# Nanobody mutations against a cyanobacterial anti-anti-sigma factor

The target was an anti-anti-sigma regulatory factor from Cyanobacteriota.

Target sequence: MGVNPCILADSQDTHRSREEICMNVVIQPQGNLDLKASAMLQQNIARLAWEKYNRWFIDLGEVTTVSHSGLIALITANQLAKKTGRRLSLCNLKGSVMYLLEITELDRLLDILSDDDEPMGVVDKIVF

Starting nanobody, numbered sequentially along the chain: EVQLVESGGGLVQAGGSLRLSCVASGITNDVGALAWYRQPPGNERDWVATILRGLTNFADSVKGRFTVSRDNAKNTLYLQMNSLEPEDTATYYCWDFINFIWGQGTLVTVSS

Predicted complex (target, then binder):
């Protein structure tokens, strides 16, 4: 019950083939979400709309600051996921990033996983 | 049902000023994540400015000349354009990052 909703780790969701259900991708920026990194994030997210992943994660564990462009990129990724029937979550936020999302009230828009939640199962990973 | 309508475009002399408006109807954007883009004749649509809860960012080509603001009560996004140059000639569009919709555009022509 307390496991990540990725069905590879959830025995309660066994009605379909595991490969068909577990379509996870993790995107991990390596460093601050400045203008360049934000453009790369947007490019990767736009490409995901053409791919079969239905569960998207952005791992912010290596991110200490997020620029204006970075916030917009996160919003855009979230809204694209929603429009295309996918679910996006942010994980591993540092306190500085979490504070920024709180003061901009983006924590009400963006799905932020707690430290106890993490992607489970076989996932593809995009690092940049 | 939901739409963005730009207005305020027109013909202006180089060095002049113009204020564009983008009125949203039938939609909400409580986050306040909106942008201005422009498409010069025969060219691709270029980013001009973005606002997010009052925080603004601008393309280098317009910094110091353009400002952006939002009137939440009127559900209107503004673009104030000063010191206009012929290179600013374009159709200007507003974009809503929350609802993924474009306005219809308003033409700005800057003559020498």
């Amino acid at each position: 019950m307390g496991v990540n909703p990725c069905i590879l780790a959830d025995s309660q969701d066994t009605h379909r083939s595991r490969e068909e259900i577990c379509m996870n991708v993790v995107i991990q920026p390596q460093g601050n979400l400045d203008l360049k990194a934000s453009a790369m994030l947007q490019q990767n997210i736009a490409r995901l709309a053409w791919e079969k992943y239905n569960r998207w994660f952005i791992d912010l564990g290596e991110v200490t600051t997020v620029s204006h462009s970075g916030l917009i990129a996160l919003i855009t990724a979230n809204q694209l996921a929603k429009k295309t029937g996918r679910r996006l979550s942010l994980c591993n936020l540092k306190g500085s990033v979490m504070y920024l999302l709180e003061i901009t009230e983006l924590d009400r828009l963006l799905d932020i996983l707690s430290d106890d939640d993490e992607p489970m199962g076989v996932v593809d990973k995009i690092v940049f | 049902e939901v739409q963005l309508v730009e207005s305020g475009g027109g013909l202006v002399q180089a060095g002049g000023s113009l204020r564009l408006s983008c009125v949203a109807s039938g939609i909400t954007n409580d986050v306040g994540a909106l942008a201005w883009y422009r498409q010069p004749p025969g060219n691709e649509r270029d980013w001009v400015a973005t606002i997010l809860r009052g925080l603004t960012n601008f393309a280098d080509s317009v910094k110091g000349r353009f400002t952006v603001s939002r009137d939440n009560a009127k559900n209107t996004l503004y673009l104030q354009m000063n010191s206009l140059e012929p290179e600013d000639t374009a159709t200007y569009y507003c974009w809503d990052f929350i609802n993924f919709i474009w306005g219809q555009g308003t033409l700005v022509t800057v003559s020498s």

All structures and outcomes here were predicted by computer, not measured.

1. The first design carried T56I/F100Q, and its predicted binding was much weaker than the starting nanobody's. In CDR2, T56 had only grazed the target's H68, while F100 in CDR3 had lain against the target's T76, Q79, L80 and K83. The mutant could not be placed reliably, and neither mutation could be singled out.

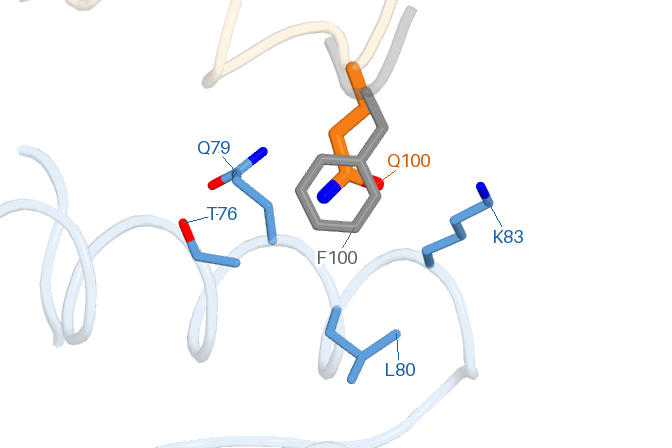
F100Q near target T76, Q79, L80 and K83, with the old side chain gray, the new one orange and target residues blue. The close-ups each come from a single predicted structure, whose polar contacts are dashed; only those that persist from model to model count as bonds in the text.

2. T50I/L55I/F97W also made predicted binding much weaker. In CDR2, T50 had packed against the target's H68 and I72, and the L55 backbone had hydrogen-bonded to that histidine. F97 in CDR3 had rested on the target's I72. Larger residues at 50 and 97 may have crowded this patch, but there was no trustworthy model to show it.

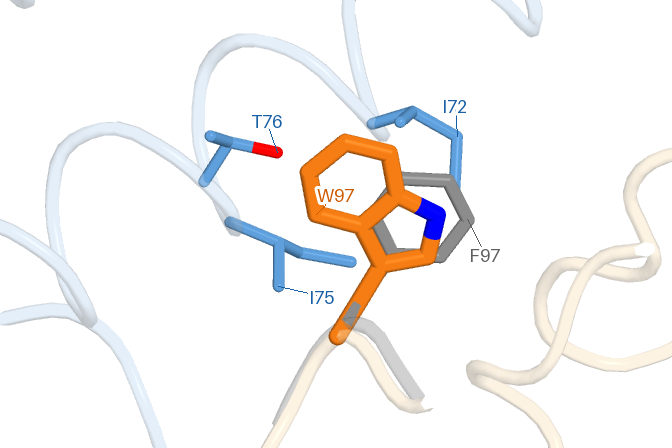
F97W laid onto the earlier design's pose, near target I72, I75 and T76.

3. With R53L/L55H/F100T, predicted binding was again much weaker. R53 in CDR2 had formed a salt bridge with the target's E105 and a hydrogen bond to the backbone of its T104. A leucine side chain can do neither, though the other mutations may also have contributed. The binding position was left uncertain.

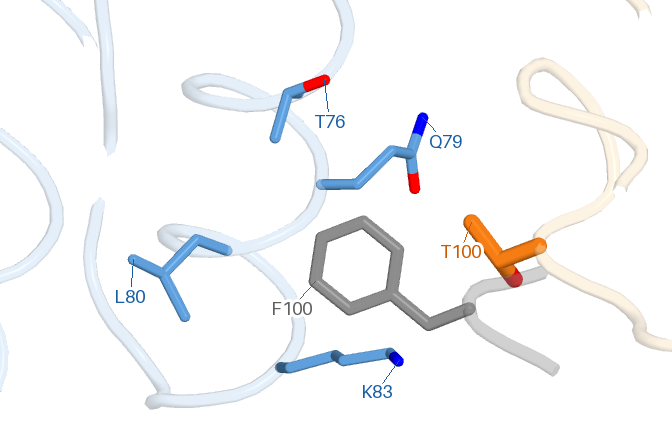
F100T near target T76, Q79, L80 and K83.

4. N99R, in CDR3, gave weaker predicted binding. The N99 backbone had hydrogen-bonded to the target's K83, which arginine only brushed. Bringing one positive charge toward another may have been unfavorable, and a new contact between the binder's L52 and the target's L106 did not compensate.

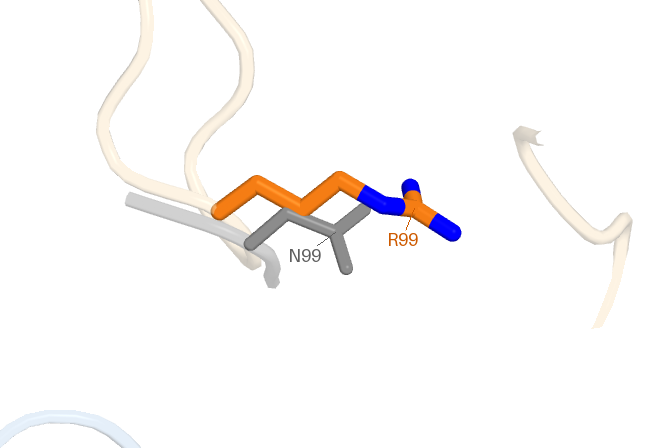
N99R, with no target residue close enough to draw.

5. Predicted binding was much weaker for N57S/I98V. In CDR2, serine kept the contact N57 had made with the target's H68. In CDR3, I98 had both packed against the target's Q79 and hydrogen-bonded to it through the backbone, whereas the shorter valine scarcely reached it.

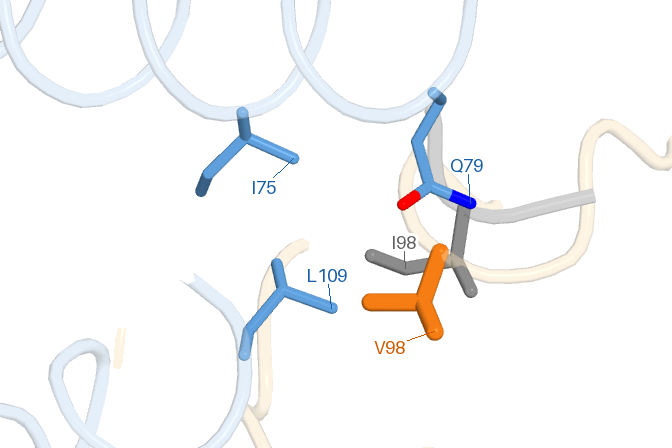
I98V near target I75, Q79 and L109.

6. I98V alone left predicted binding weaker than at the start. Valine packed against the target's Q79 but lost the backbone hydrogen bond, while V31 in CDR1 gained contacts with the target's I75 and L109. The larger drop in design 5 suggested that N57S had added a cost there.

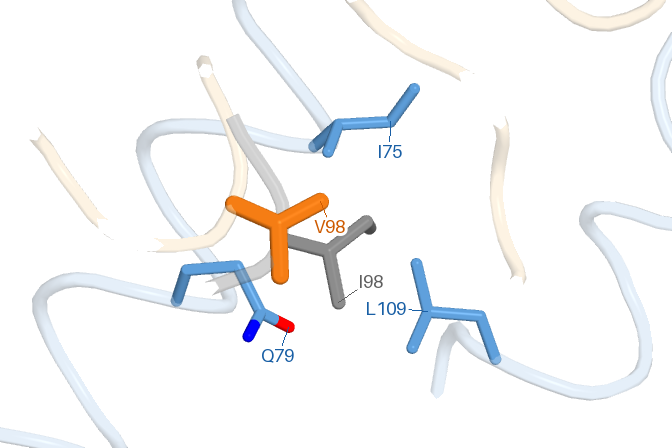
I98V on its own, near target I75, Q79 and L109.

7. A33Y/G54A/I98V made predicted binding stronger and became the best design so far. In CDR1, A33 had hardly reached the target's I72 and I75. Tyrosine packed against the target's L106 and hydrogen-bonded to the backbone at its T104 and E105. In CDR2, A54 grazed the target's I103, where glycine had made no lasting contact, and V98 kept the backbone bond to the target's Q79.

The rest of CDR2 traded contacts. L55 gained the target's T104 but lost its bond to H68, L52 left the target's I75, and R53 lost its bond to the target's backbone. Since I98V alone had hurt, tyrosine's pairing of a ring with a hydroxyl was the likeliest source of the gain, although it was not isolated.

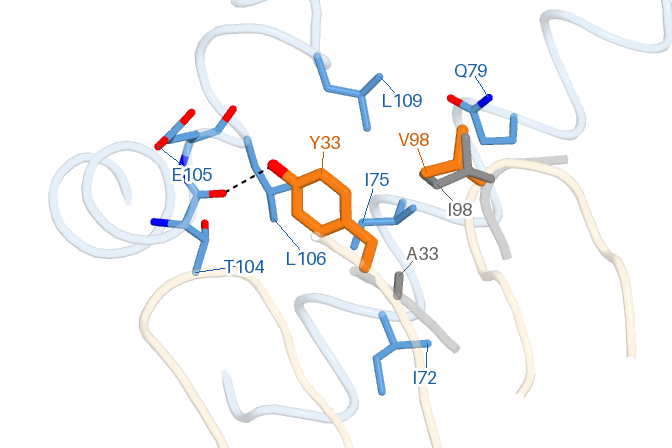
A33Y and I98V near target I72, I75, Q79, T104, E105, L106 and L109.

8. Adding V31I/F97I gave still stronger predicted binding, and this became the best design so far. Position 31 had no persistent target contact before or after. Phenylalanine at 97 had packed against the target's I72, and isoleucine reached its I75 too. The binder's L52, W95 and V98 also gained packing against the target's T104, I72 and Q79, respectively. A compact, branched side chain may have seated CDR3 better on this hydrophobic helix face, though I31 could have helped indirectly.

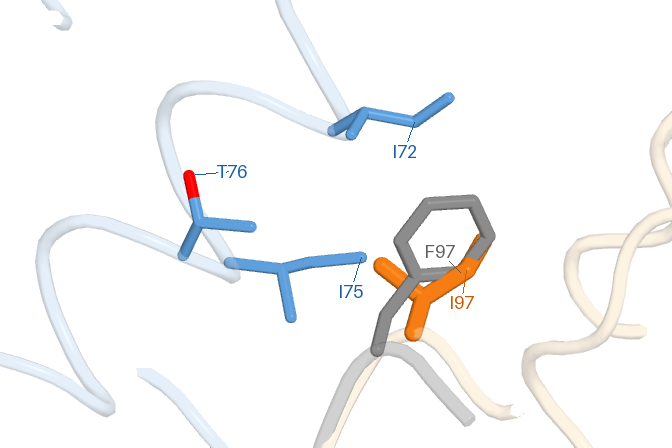
F97I near target I72, I75 and T76.

9. Y33R made predicted binding much weaker than in design 8. Arginine kept the hydrogen bond to the backbone of the target's E105, but lost the one to its T104 and the packing on its L106. The binder's V98 also traded packing on the target's Q79 for L109. A flexible, charged chain seemed a poor substitute for a ring beside leucine.

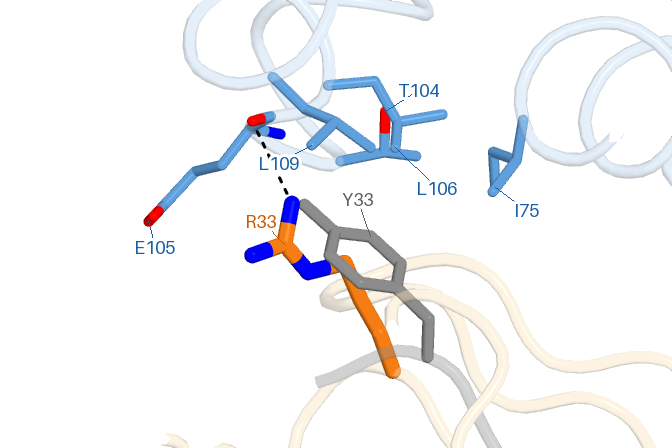
Y33R near target I75, T104, E105, L106 and L109.

10. Y33H/F100Q left predicted binding about the same, so design 8 was retained. Histidine preserved ring packing on the target's L106 and the bond to its T104 backbone, but not the bond to E105. Of the target's T76, Q79 and K83, which F100 had covered, glutamine packed only against Q79. The binder's V98 again moved its packing to the target's L109. Opposing effects of the two mutations could have cancelled.

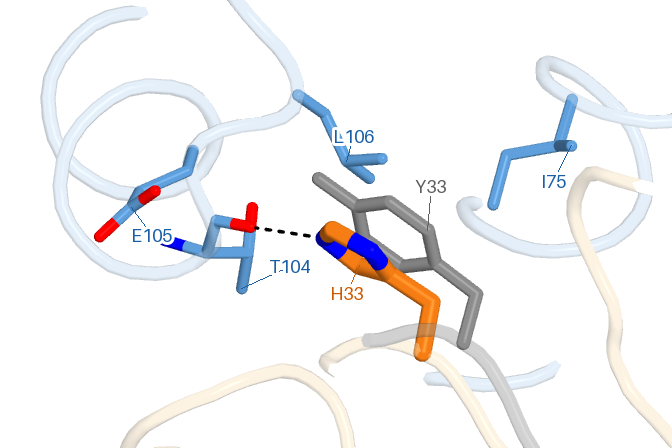
Y33H near target I75, T104, E105 and L106.

11. Predicted binding was weaker with A54Y. Alanine had skimmed the target's I103, and the much larger tyrosine merely skimmed both that residue and E105. Meanwhile, the binder's L52 lost its packing on the target's T104. The ring apparently disturbed CDR2 without finding a useful surface.

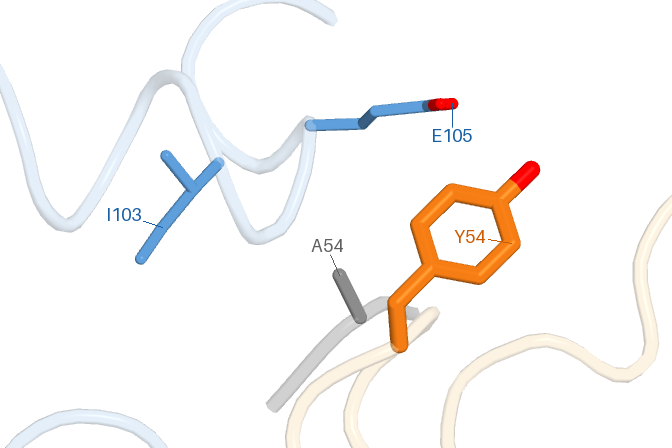
A54Y near target I103 and E105.

12. For R53S/A54V/F100Y, predicted binding was much weaker. Serine still packed against the target's T104 and E105, but replaced the salt bridge with a hydrogen bond. V54, like alanine, only grazed the target's I103. Y100 kept just a faint contact with the target's T76, and V98 stopped packing on its Q79. Losses in both CDR2 and CDR3 could have contributed.

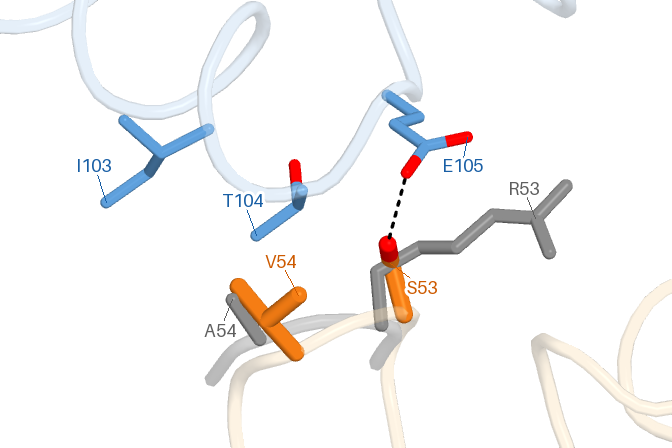
R53S and A54V near target I103, T104 and E105.

13. L55E/W95F led to much weaker predicted binding. Glutamate kept leucine's contact with the target's T104 and added I103, but brought a charge against a largely nonpolar surface. In CDR3, the smaller F95 lost tryptophan's contact with the target's I72. V98 and F100 both stopped packing on the target's Q79, and F100 also left its K83. Either mutation might have loosened the fit.

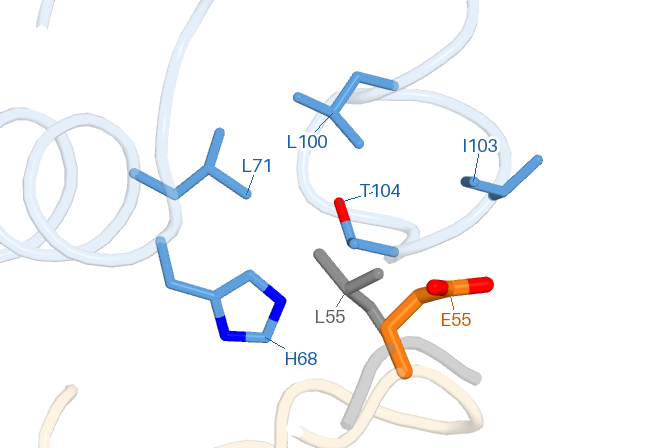
L55E near target H68, L71, L100, I103 and T104.

14. F100Q alone gave stronger predicted binding than design 8 and became the best design so far. Phenylalanine had packed against the target's T76, Q79 and K83, and glutamine touched them only lightly, so the contacts did not explain the gain. A polar side chain may simply have suited this polar edge. The result implied that Y33H had offset the benefit in design 10, and that design 1 had suffered from T56I or from its different background.

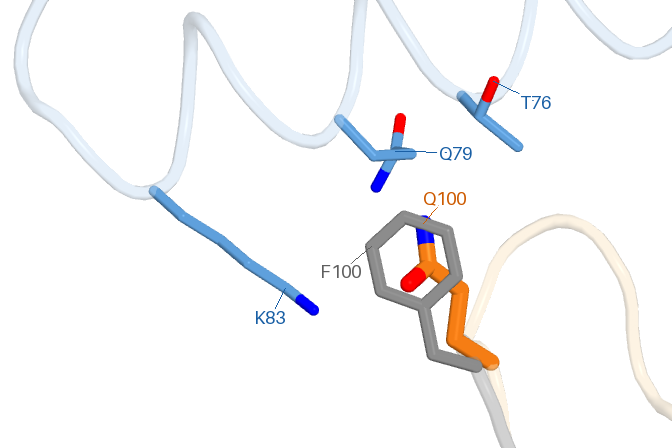
F100Q near target T76, Q79 and K83.

15. T28G/N29A/G32L left predicted binding essentially unchanged from design 14, and the mutations were not kept. None of these CDR1 positions made a lasting target contact before or after, which probably explained the tolerance.

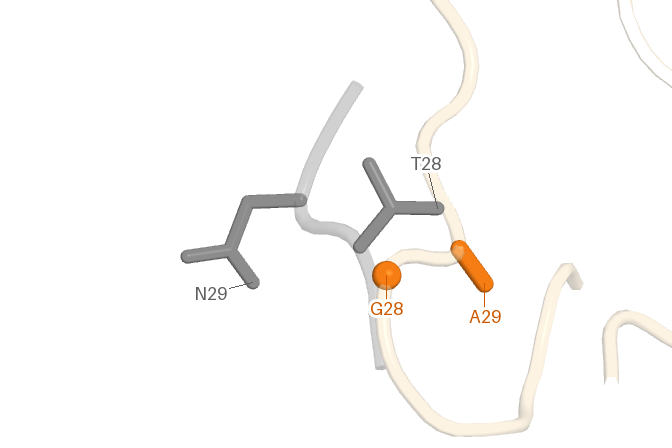
T28G and N29A, with no target residue close enough to draw.

16. With Y33W/R53Y, predicted binding was much weaker. Tryptophan lacks the hydroxyl of Y33, which had hydrogen-bonded to the target's backbone at T104 and E105, and tyrosine lacks the charge that had paired R53 with that glutamate. Both grips on this site were altered at once, and no dependable arrangement emerged.

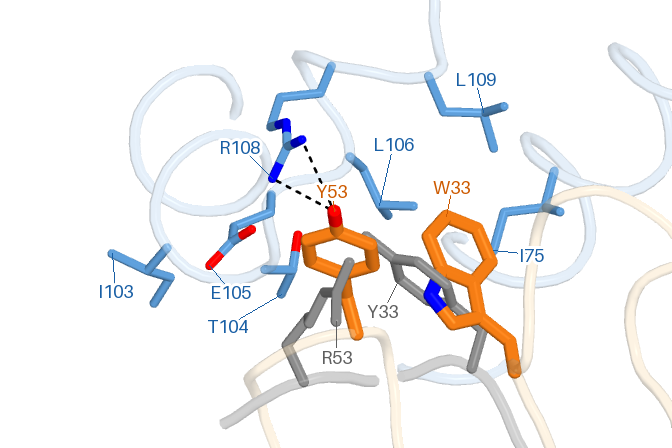
Y33W and R53Y near target I75, I103, T104, E105, L106, R108 and L109.

17. R53D by itself made predicted binding much weaker. Arginine had packed against the target's T104 and E105 and formed the salt bridge. Aspartate is shorter and would be expected to repel the glutamate. The complex could not be modelled with confidence, but the result fit the drops in the other designs that replaced R53.

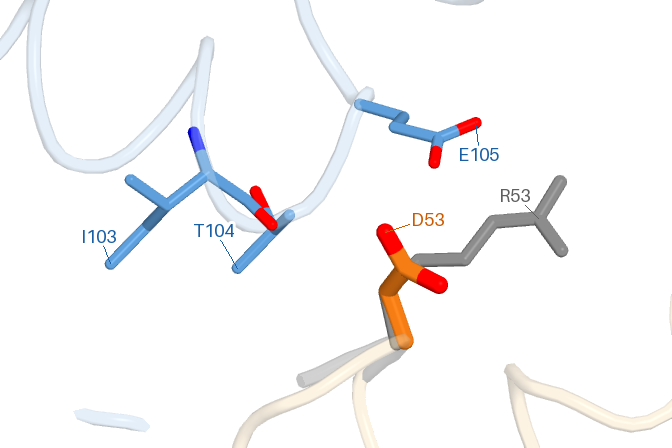
R53D laid onto the earlier design's pose, near target I103, T104 and E105.

18. Predicted binding stayed about level with G32L/N57S, which was not carried forward. Position 32 remained out of steady contact, and serine packed against the target's H68 as asparagine had. Any cost of N57S in design 5 therefore seemed to depend on the surrounding sequence.

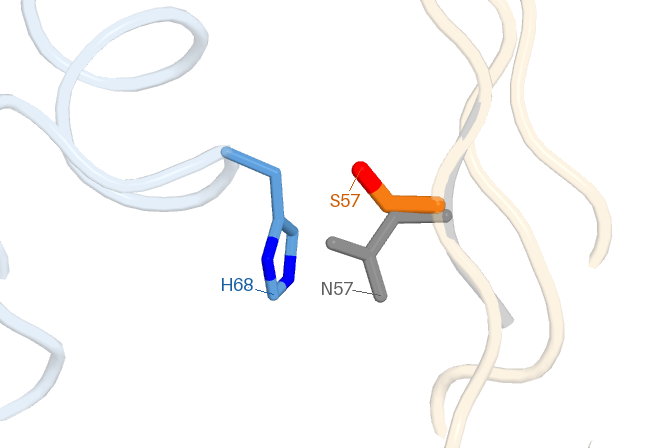
N57S near target H68.

19. Y33K/N57F/V98L gave much weaker predicted binding. Lysine still packed against the target's L106 but lost tyrosine's hydrogen bonds to the backbone. F57 reached the target's L71 as well as H68, while the binder's T50 lost the target's I72. L98 kept the backbone bond to the target's Q79 but not the packing. Lysine was a plausible cause given design 9, though it was not tested alone.

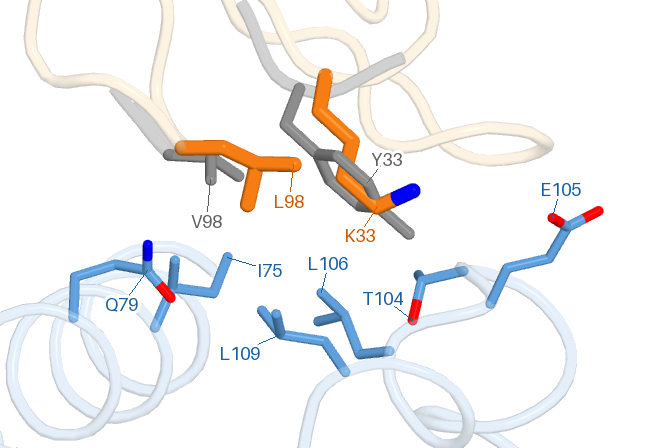
Y33K and V98L near target I75, Q79, T104, E105, L106 and L109.

The best design overall was design 14, carrying V31I/A33Y/G54A/F97I/I98V/F100Q. Its predicted binding was much stronger than the starting nanobody's, and its interface was modelled with confidence.

Final sequence: EVQLVESGGGLVQAGGSLRLSCVASGITNDIGYLAWYRQPPGNERDWVATILRALTNFADSVKGRFTVSRDNAKNTLYLQMNSLEPEDTATYYCWDIVNQIWGQGTLVTVSS

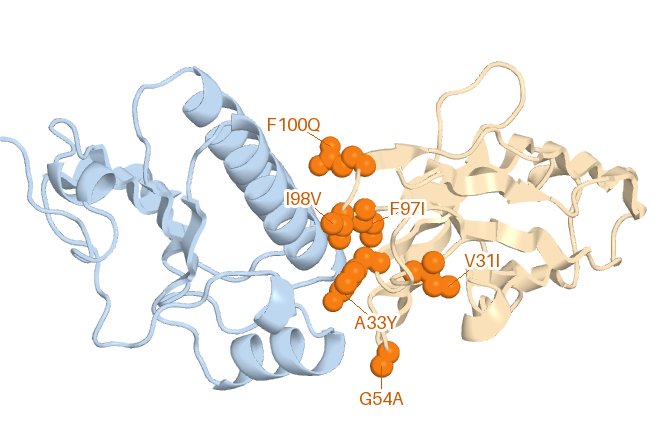
The final complex, with the target pale blue, the binder pale orange and side chains that differ from the start as orange spheres.

The predictions favored a binder that held two parts of this target. At the target's T104, E105 and L106, they favored tyrosine at binder position 33 for ring packing and hydrogen bonds to the backbone, and arginine at 53 for the salt bridge. The binder's L52 and L55 added packing on the target's T104, with a small residue at 54.

Along the target helix from H68 to Q79, the favored designs placed hydrophobic W95 and I97 on the target's I72, with I97 also reaching its I75. The binder's T50, L52, N57 and framework W47 completed the cover of the target's H68, L71 and I72. Position 98 supplied packing and a backbone bond to the target's Q79, with valine succeeding only alongside other mutations. At binder position 100, glutamine was preferred to phenylalanine in the improved background.

The predictions argued against an acid at binder position 53, a long positive side chain at 33 or 99, and a bulky ring at 54. Designs that changed R53 in other ways, or combined a charge at 55 with a smaller ring at 95, also fared poorly.